# Nanobody designs against a TetR/AcrR family transcriptional regulator

The target is a TetR/AcrR family transcriptional regulator from Actinomycetes; the sequence used may be one domain of it.

Target sequence: MGSARPLRADARRNRERILEAAREAFAAEGVSVSLDEIARRAGVGPGTVHRHFPTKKELYEAIVAAHLDELREETERALNSDTGGADFFAFLTGLVARAHNKQDLTEAFAAAGVEPGPEAQRAAGELRQVFAALLRKAQQAGVVRDDVDADDVQAVVVAALAAQRYRNEDQRIADLVLNCLRP

Starting nanobody: QVQLVESGGGLVQAGGSLRLSCAASGFPIIFYVAGWYRQAPGKEREFVAAITPFGGKTYYADSVKGRFTISRDNAKNTVYLQMNSLKPEDTAVYYCAVTNSLTVFWWDYYRYWGQGTQVTVSS

Backbone model:
């Protein structure tokens, strides 16, 4: 019996390869790319892809959930840093820039009818909790005004992203909008 | 109050044309992916067409490409679906929907649906 890995671990590696290939294929060619073509790029059989993701809808959901988990982890690192919230605006600026760069994929998912399923809802809820904690830390440090909550900050971040798109993708205008959160 | 109101449906002969309208109120539609979806009796709701925020891109289902055109009038806060060369297979209730795709954290990502308008294409 030569397997150095449990069957469950092999399935996890295949799932990760499929997600990465799908993200790259959708970014390059849009959401019309077939599951069979994604299987080919991931180096797995078509049956393996269909077992993990019976429909493209489930694949889209998994991509969103993975993205939110990565963002939660990044937010946790910021929360646990010893800067006392001093890097809060650098953190937000980075989030806006990355959201801007992924906007074509996000819009294609929305057009294709991707809706938050249970996994994306779980991931978004966990992210919200961690972000609220980071916000409170930054407020207690005097870095962020104390009369806003996580939902207010999300609205400001959306406004910054919108302003950036209106002003020919100028990061300066996004930062100007984000400054409204300062005390 | 957020509201989407579809209009322009009706009965039309095969080969004919209809223009559907989706008027939004309570929010500026320019910030959303606005789309049209349809549901025939006994079938699942399916994607028809969508237009992205700021008039960036349009998307179409393969079954309607070349026949349908989505557009948006931001001054009227309205999205349109021009449907040409209609076929009996296009018969369905057509729904307008908006999705807040302009988001970073996704915890308030949502889709809001209109009430629908019936399109019937007779052979």
């Amino acid at each position: 019996m030569g397997s150095a890995r449990p069957l469950r671990a092999d399935a996890r590696r295949n799932r990760e390869r499929i997600l990465e290939a799908a993200r790259e294929a959708f970014a390059a060619e849009g959401v019309s790319v077939s599951l069979d073509e994604i299987a080919r790029r991931a180096g797995v059989g078509p049956g393996t892809v269909h077992r993990h993701f019976p429909t493209k809808k489930e694949l889209y959901e998994a991509i969103v959930a993975a993205h939110l988990d990565e963002l939660r982890e990044e937010t946790e690192r910021a929360l646990n840093s010893d800067t006392g919230g001093a890097d809060f605006f650098a953190f937000l600026t980075g989030l806006v820039a990355r959201a801007h760069n992924k906007q074509d994929l996000t819009e294609a998912f929305a057009a294709a009818g991707v809706e938050p399923g249970p996994e994306a809802q779980r991931a978004a809820g966990e992210l919200r909790q961690v972000f609220a904690a980071l916000l409170r830390k930054a407020q207690q440090a005097g870095v962020v005004r104390d009369d806003v909550d996580a939902d207010d900050v999300q609205a400001v971040v959306v406004a910054a992203l919108a302003a950036q798109r209106y002003r020919n993708e100028d990061q300066r205008i996004a930062d100007l909008v984000l400054n409204c959160l300062r005390p | 109050q957020v509201q989407l109101v579809e209009s322009g449906g009706g009965l039309v002969q095969a080969g004919g044309s209809l223009r559907l309208s989706c008027a939004a109120s309570g929010f500026p539609i320019i910030f959303y992916v606005a789309g049209w979806y349809r549901q025939a009796p006994g079938k699942e709701r399916e994607f028809v067409a969508a237009i992205t925020p700021f008039g960036g891109k349009t998307y179409y289902a393969d079954s309607v490409k070349g026949r349908f055109t989505i557009s948006r009038d931001n001054a009227k806060n309205t999205v349109y679906l021009q449907m040409n060369s209609l076929k009996p297979e296009d018969t369905a209730v057509y729904y307008c929907a908006v999705t807040n795709s302009l988001t970073v954290f996704w915890w308030d990502y949502y889709r809001y649906w209109g009430q629908g308008t019936q399109v019937t294409v007779s052979s």

The structures and every effect on binding described here are computed, sensible guesses from a prediction model rather than anything measured. Residues are numbered sequentially along each chain shown, not by an antibody scheme.

**Step 1.** From what the model says, L102E, a replacement in the binder's CDR3, likely diminished binding. The incumbent, here the starting design, stayed in place. Leu102 had packed against the target's Leu161. Glu102 instead formed a salt bridge with the target's Arg165, while the binder's Tyr37 lost its hydrogen bond to the backbone of the target's Ala111, and Val33 lost some of its packing. The new charge pair probably did not make up for the nonpolar contact given up.

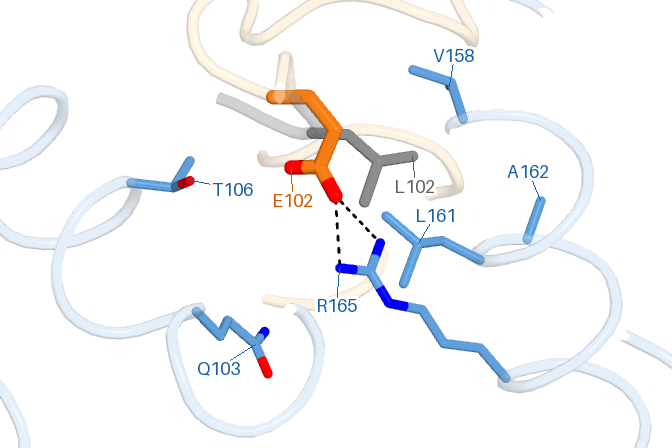
Close-up of L102E, with the old side chain in gray, the new one in orange and target residues including Leu161 and Arg165 in blue. Only one of the repeated predictions is pictured each time, with dashes for its possible hydrogen bonds; only those that persist from model to model count as bonds in the text.

**Step 2.** Adding S101R to the binder's CDR3 was predicted to make binding much weaker, so the incumbent was kept. Ser101 had made a backbone hydrogen bond to the target's Gln103 and packed on its Glu107. With Arg101 the model could not settle on a reliable placement of the binder, so there are no new contacts to read. A likely reason is size: arginine is far bulkier than the serine that fitted there.

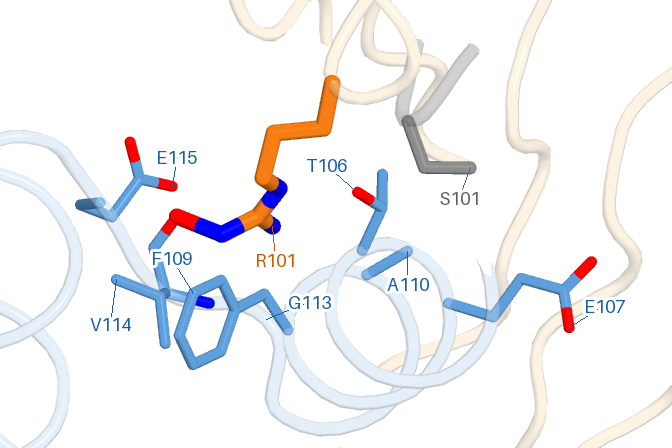
Close-up of S101R, with the target's Thr106, Glu107, Ala110 and neighboring residues.

**Step 3.** With G55R in CDR2 and S101P and L102F in CDR3, made together, the binder likely ranked above the incumbent and replaced it. Gly55 had made no steady contact; Arg55 gained a hydrogen bond to the target's Asn168. Pro101 kept both the backbone hydrogen bond to the target's Gln103 and the packing on Glu107. Phe102 reached well beyond Leu161, also packing on the target's Gln103, Val158, Ala162 and Arg165. The binder's Lys57 lost its salt bridge with the target's Asp104. The wider nonpolar surface of phenylalanine may have helped, but this step alone could not divide the credit among the three.

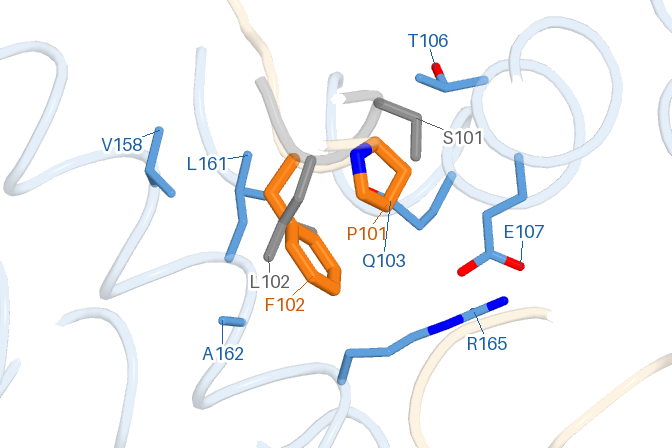
Close-up of S101P and L102F, with target residues including Gln103, Glu107, Val158, Leu161 and Arg165.

**Step 4.** So here's the deal with the T103N variant: it was predicted to bind the target better than the incumbent, and it took over. This CDR3 residue made only marginal contact both before and after, with Asn103 lying near the target's Gln154 and Val158. Elsewhere, Phe105 gained packing on the target's Val157 and Tyr37 on its Gly113, while Asp108 lost its packing on Gln154. These small shifts do not clearly explain the gain.

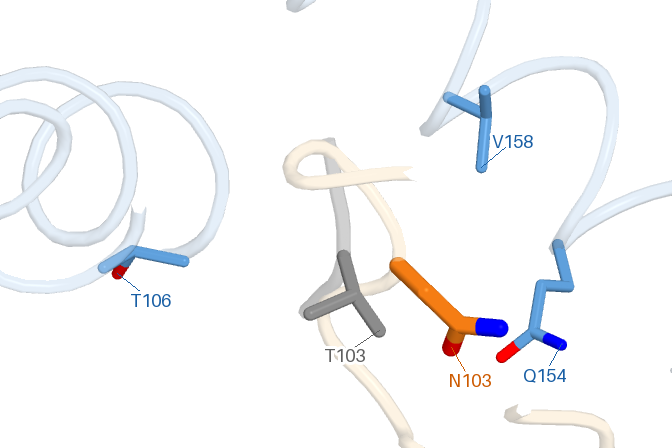
Close-up of T103N, with the target's Thr106, Gln154 and Val158.

**Step 5.** From what the model says, F105V, in the middle of CDR3, likely diminished binding severely, and the incumbent stayed. Phe105 had packed on the target's Leu71, Leu95, Leu127, Phe131, Gln154 and Val157. Val105 kept only the contact with Gln154. The smaller side chain probably could not fill the nonpolar space that phenylalanine had occupied, and a new salt bridge from the binder's Arg55 to the target's Glu169 did not offset this.

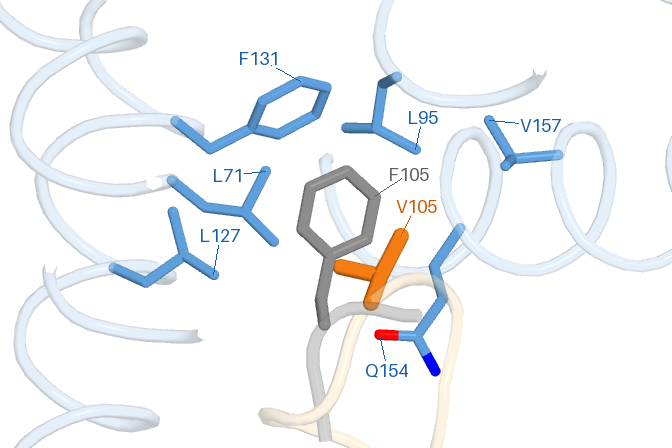
Close-up of F105V, with the target's Leu71, Leu95, Leu127, Phe131, Gln154 and Val157.

**Step 6.** Adding Y59S in CDR2 together with F102L and V104A in CDR3 was expected to make binding much weaker, so the incumbent was kept. Ser59 only grazed the target's Ala111, where Tyr59 had packed on Ala108 and Ala111. Leu102 lost the contacts with the target's Ala162 and Arg165. Ala104 gave up Val104's packing on Leu95, Ala99, Val157 and Leu161. All three replacements shortened a side chain, and the lost nonpolar contact probably hurt, though the step did not show which one mattered most.

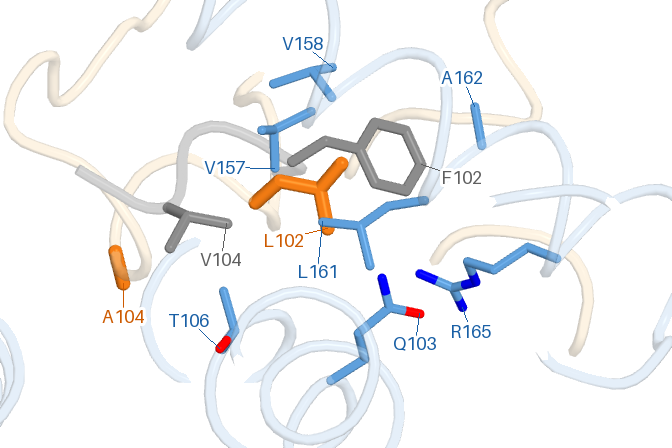
Close-up of F102L and V104A, with target residues including Gln103, Val157, Val158, Leu161 and Arg165.

**Step 7.** With F31L, in CDR1, the binder likely ranked alongside the incumbent, which was retained. Neither Phe31 nor Leu31 made a steady contact with the target. The only listed change was elsewhere, where the binder's Val104 no longer packed on the target's Val157. A residue that does not touch the target has little direct means of changing binding, which probably accounts for the flat result.

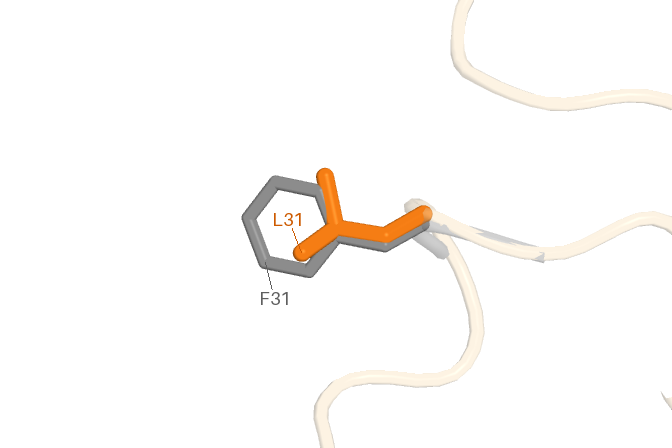
Close-up of F31L, where no target residue is close enough to be drawn.

**Step 8.** So here's the deal with the F102L variant, which tested one of the step 6 replacements alone: it was predicted to bind the target worse, and the incumbent stayed. Phe102 had packed on the target's Gln103, Val158, Leu161, Ala162 and Arg165; Leu102 held on to Val158 only. The binder's Pro101 also lost its backbone hydrogen bond to Gln103 and its packing on Glu107. Leucine is nonpolar too, so the shortfall was probably one of size. The result also suggests that L102F contributed to the gain in step 3.

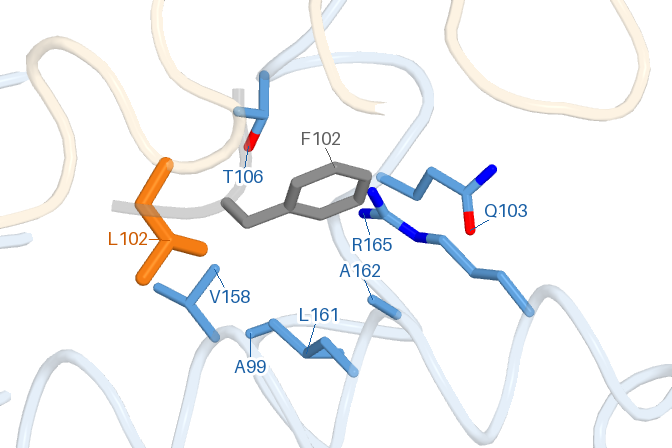
Close-up of F102L, with target residues including Gln103, Val158, Leu161, Ala162 and Arg165.

**Step 9.** From what the model says, N100M, in CDR3, likely diminished binding, leaving the incumbent in place. Asn100 had scarcely met the target's Val158, whereas Met100 packed on it. At the same time the binder's Asp108 lost its hydrogen bond to the target's Gln154. That loss may have outweighed the added nonpolar contact.

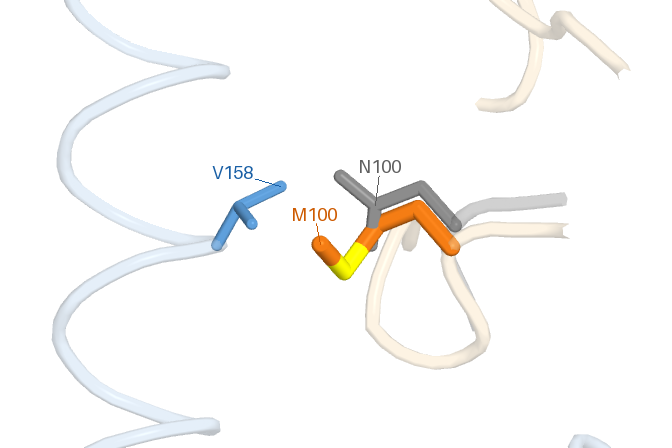
Close-up of N100M, with the target's Val158.

**Step 10.** Adding T99V, at the start of CDR3, was predicted to make binding tighter, and the variant became the incumbent. Both Thr99 and Val99 packed on the target's Ala110, and no other contact changed. The two side chains are close in size, so the likely difference is polarity: valine has no hydroxyl group to set against a nonpolar alanine.

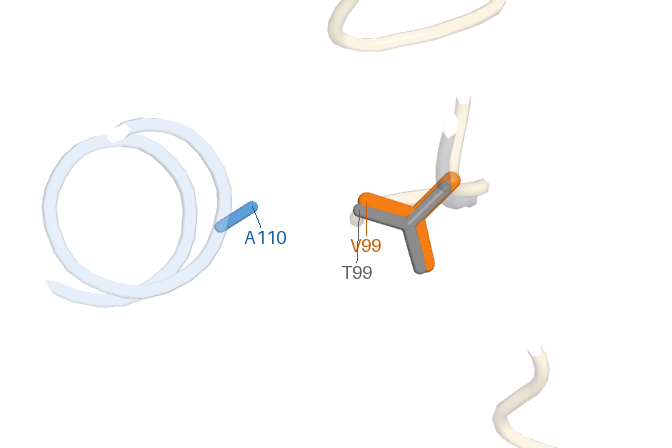
Close-up of T99V, with the target's Ala110.

**Step 11.** With V33I, in CDR1, the binder likely ranked far below the incumbent, which was kept. Ile33 packed on the same target residues as Val33 had: Glu107, Ala110 and Ala111. The losses were elsewhere, as the binder's Pro53 came away from Glu107 and Val104 from the target's Leu95 and Val157. Isoleucine is slightly larger, and the spot may have had no room for it, though the contacts hardly explain so large a predicted drop.

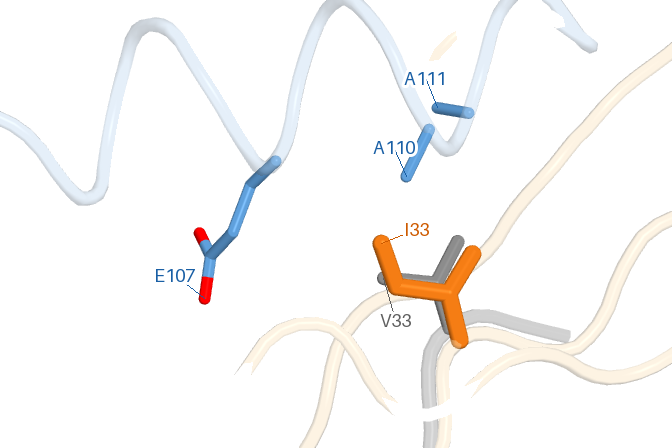
Close-up of V33I, with the target's Glu107, Ala110 and Ala111.

**Step 12.** So here's the deal with the A50H variant, a CDR2 replacement: it was predicted to bind the target much worse, and the incumbent stayed. Ala50 and His50 both packed on the target's Ala111. Around them, the binder's Val33 lost its contact with Ala111, Phe47 with Ala112, and Pro53 with Glu107. Histidine is larger and more polar than alanine, and probably disturbed its neighbors at this close contact.

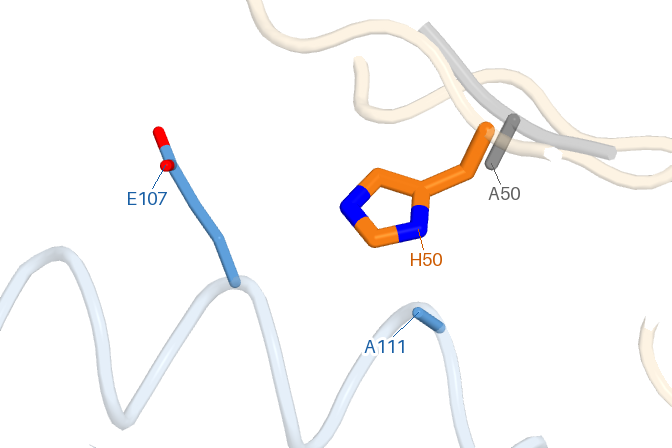
Close-up of A50H, with the target's Glu107 and Ala111.

**Step 13.** From what the model says, F102W, in CDR3, likely diminished binding severely, and the incumbent was retained. Trp102 still packed on the target's Gln103, Leu161, Ala162 and Arg165, but lost Val158. The binder's Pro101 lost its backbone hydrogen bond to Gln103, and Asp108 came near the target's Asp151, which carries the same charge. Tryptophan was probably too large for a site that phenylalanine filled.

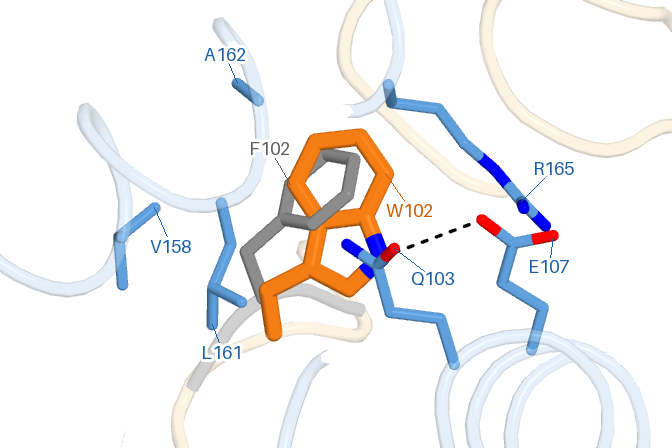
Close-up of F102W, with target residues including Gln103, Val158, Leu161, Ala162 and Arg165.

**Step 14.** Adding N103Y to CDR3 was expected to make binding much weaker, so the incumbent was kept. In the incumbent's model, Asn103 made a hydrogen bond to the target's Gln154. Tyr103 lost it and only brushed Thr106, while the binder's Arg111 lost contacts with the target's Val114 and Glu115. The bulk of tyrosine likely did not suit a place held by a small polar residue.

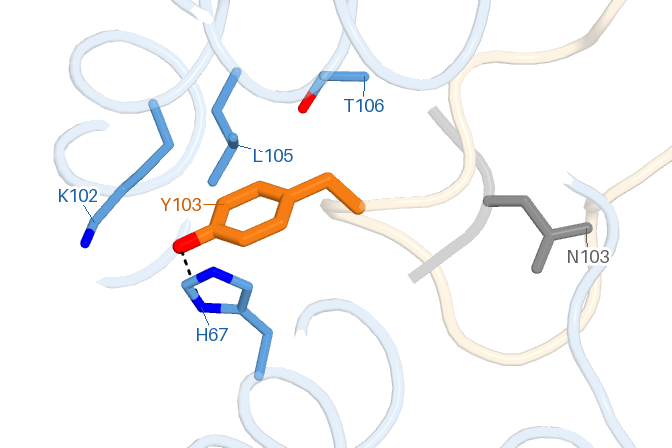
Close-up of N103Y, with the old binder laid onto the new pose and the target's His67, Lys102, Leu105 and Thr106.

**Step 15.** With F105D, in CDR3, the binder likely ranked far below the incumbent, which stayed. Asp105 only skimmed the target's Leu68 and Leu71, losing the broad packing of Phe105. The binder's Trp107 and Asp108 also lost their hydrogen bonds to the target's Asp151 and Gln154, although Trp107 gained one to Gln154. A small, charged side chain is a poor substitute for an aromatic one among nonpolar residues, which probably explains the drop.

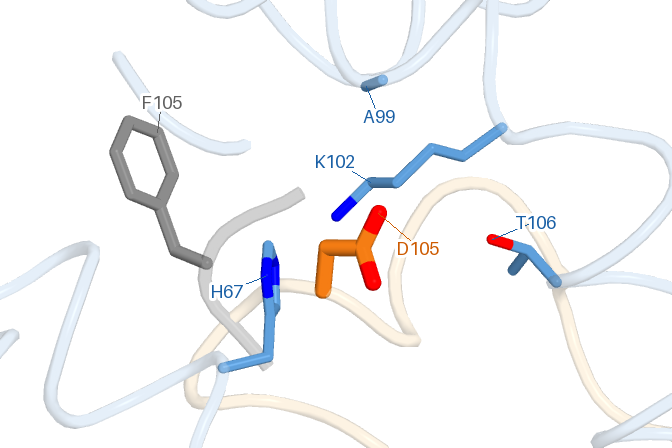
Close-up of F105D, with the old binder laid onto the new pose and the target's His67, Ala99, Lys102 and Thr106.

The overall best was the step 10 design, predicted to bind far better than the start. It carries G55R, T99V, S101P, L102F and T103N.

Best design: QVQLVESGGGLVQAGGSLRLSCAASGFPIIFYVAGWYRQAPGKEREFVAAITPFRGKTYYADSVKGRFTISRDNAKNTVYLQMNSLKPEDTAVYYCAVVNPFNVFWWDYYRYWGQGTQVTVSS

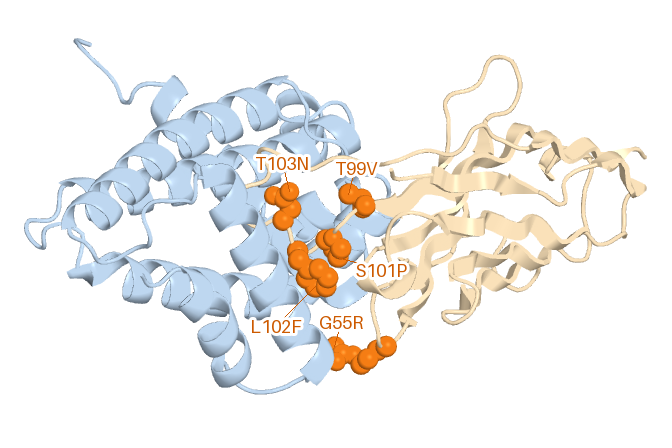
The whole complex, with the target in pale blue, the binder in pale orange and the side chains that differ from the start as orange spheres.

## What this target wants from a binder

The predictions favored a CDR3 that puts large nonpolar side chains against the target's helices. Position 105 called for phenylalanine among Leu71, Leu95, Leu127, Phe131 and Val157; both valine and aspartate were predicted to be far worse. Position 102 also favored phenylalanine: leucine covered less, tryptophan appeared too big, and glutamate did worse than leucine even with a salt bridge. The binder's Trp107 packed widely on the target too, but was never varied.

Other positions wanted smaller side chains. Valine was favored at 99 against Ala110, valine over isoleucine at 33, and alanine over histidine at 50. Asparagine was favored over threonine and tyrosine at 103, and over methionine at 100.

Some lessons stay open. Arg55 and Pro101 arrived together with Phe102, so their own shares are unknown, although arginine at 101 was predicted to be far worse than serine. Tyr59 and Val104 were shortened only alongside Phe102. That trio was predicted to do worse than F102L did alone, which hints that at least one of them matters.

What to avoid, on these predictions, is charge in place of nonpolar packing at 102 and 105, and added bulk where the fit is already close, as at 33, 50 and 103. A new contact was no guarantee of a gain, since several variants made one while losing others nearby.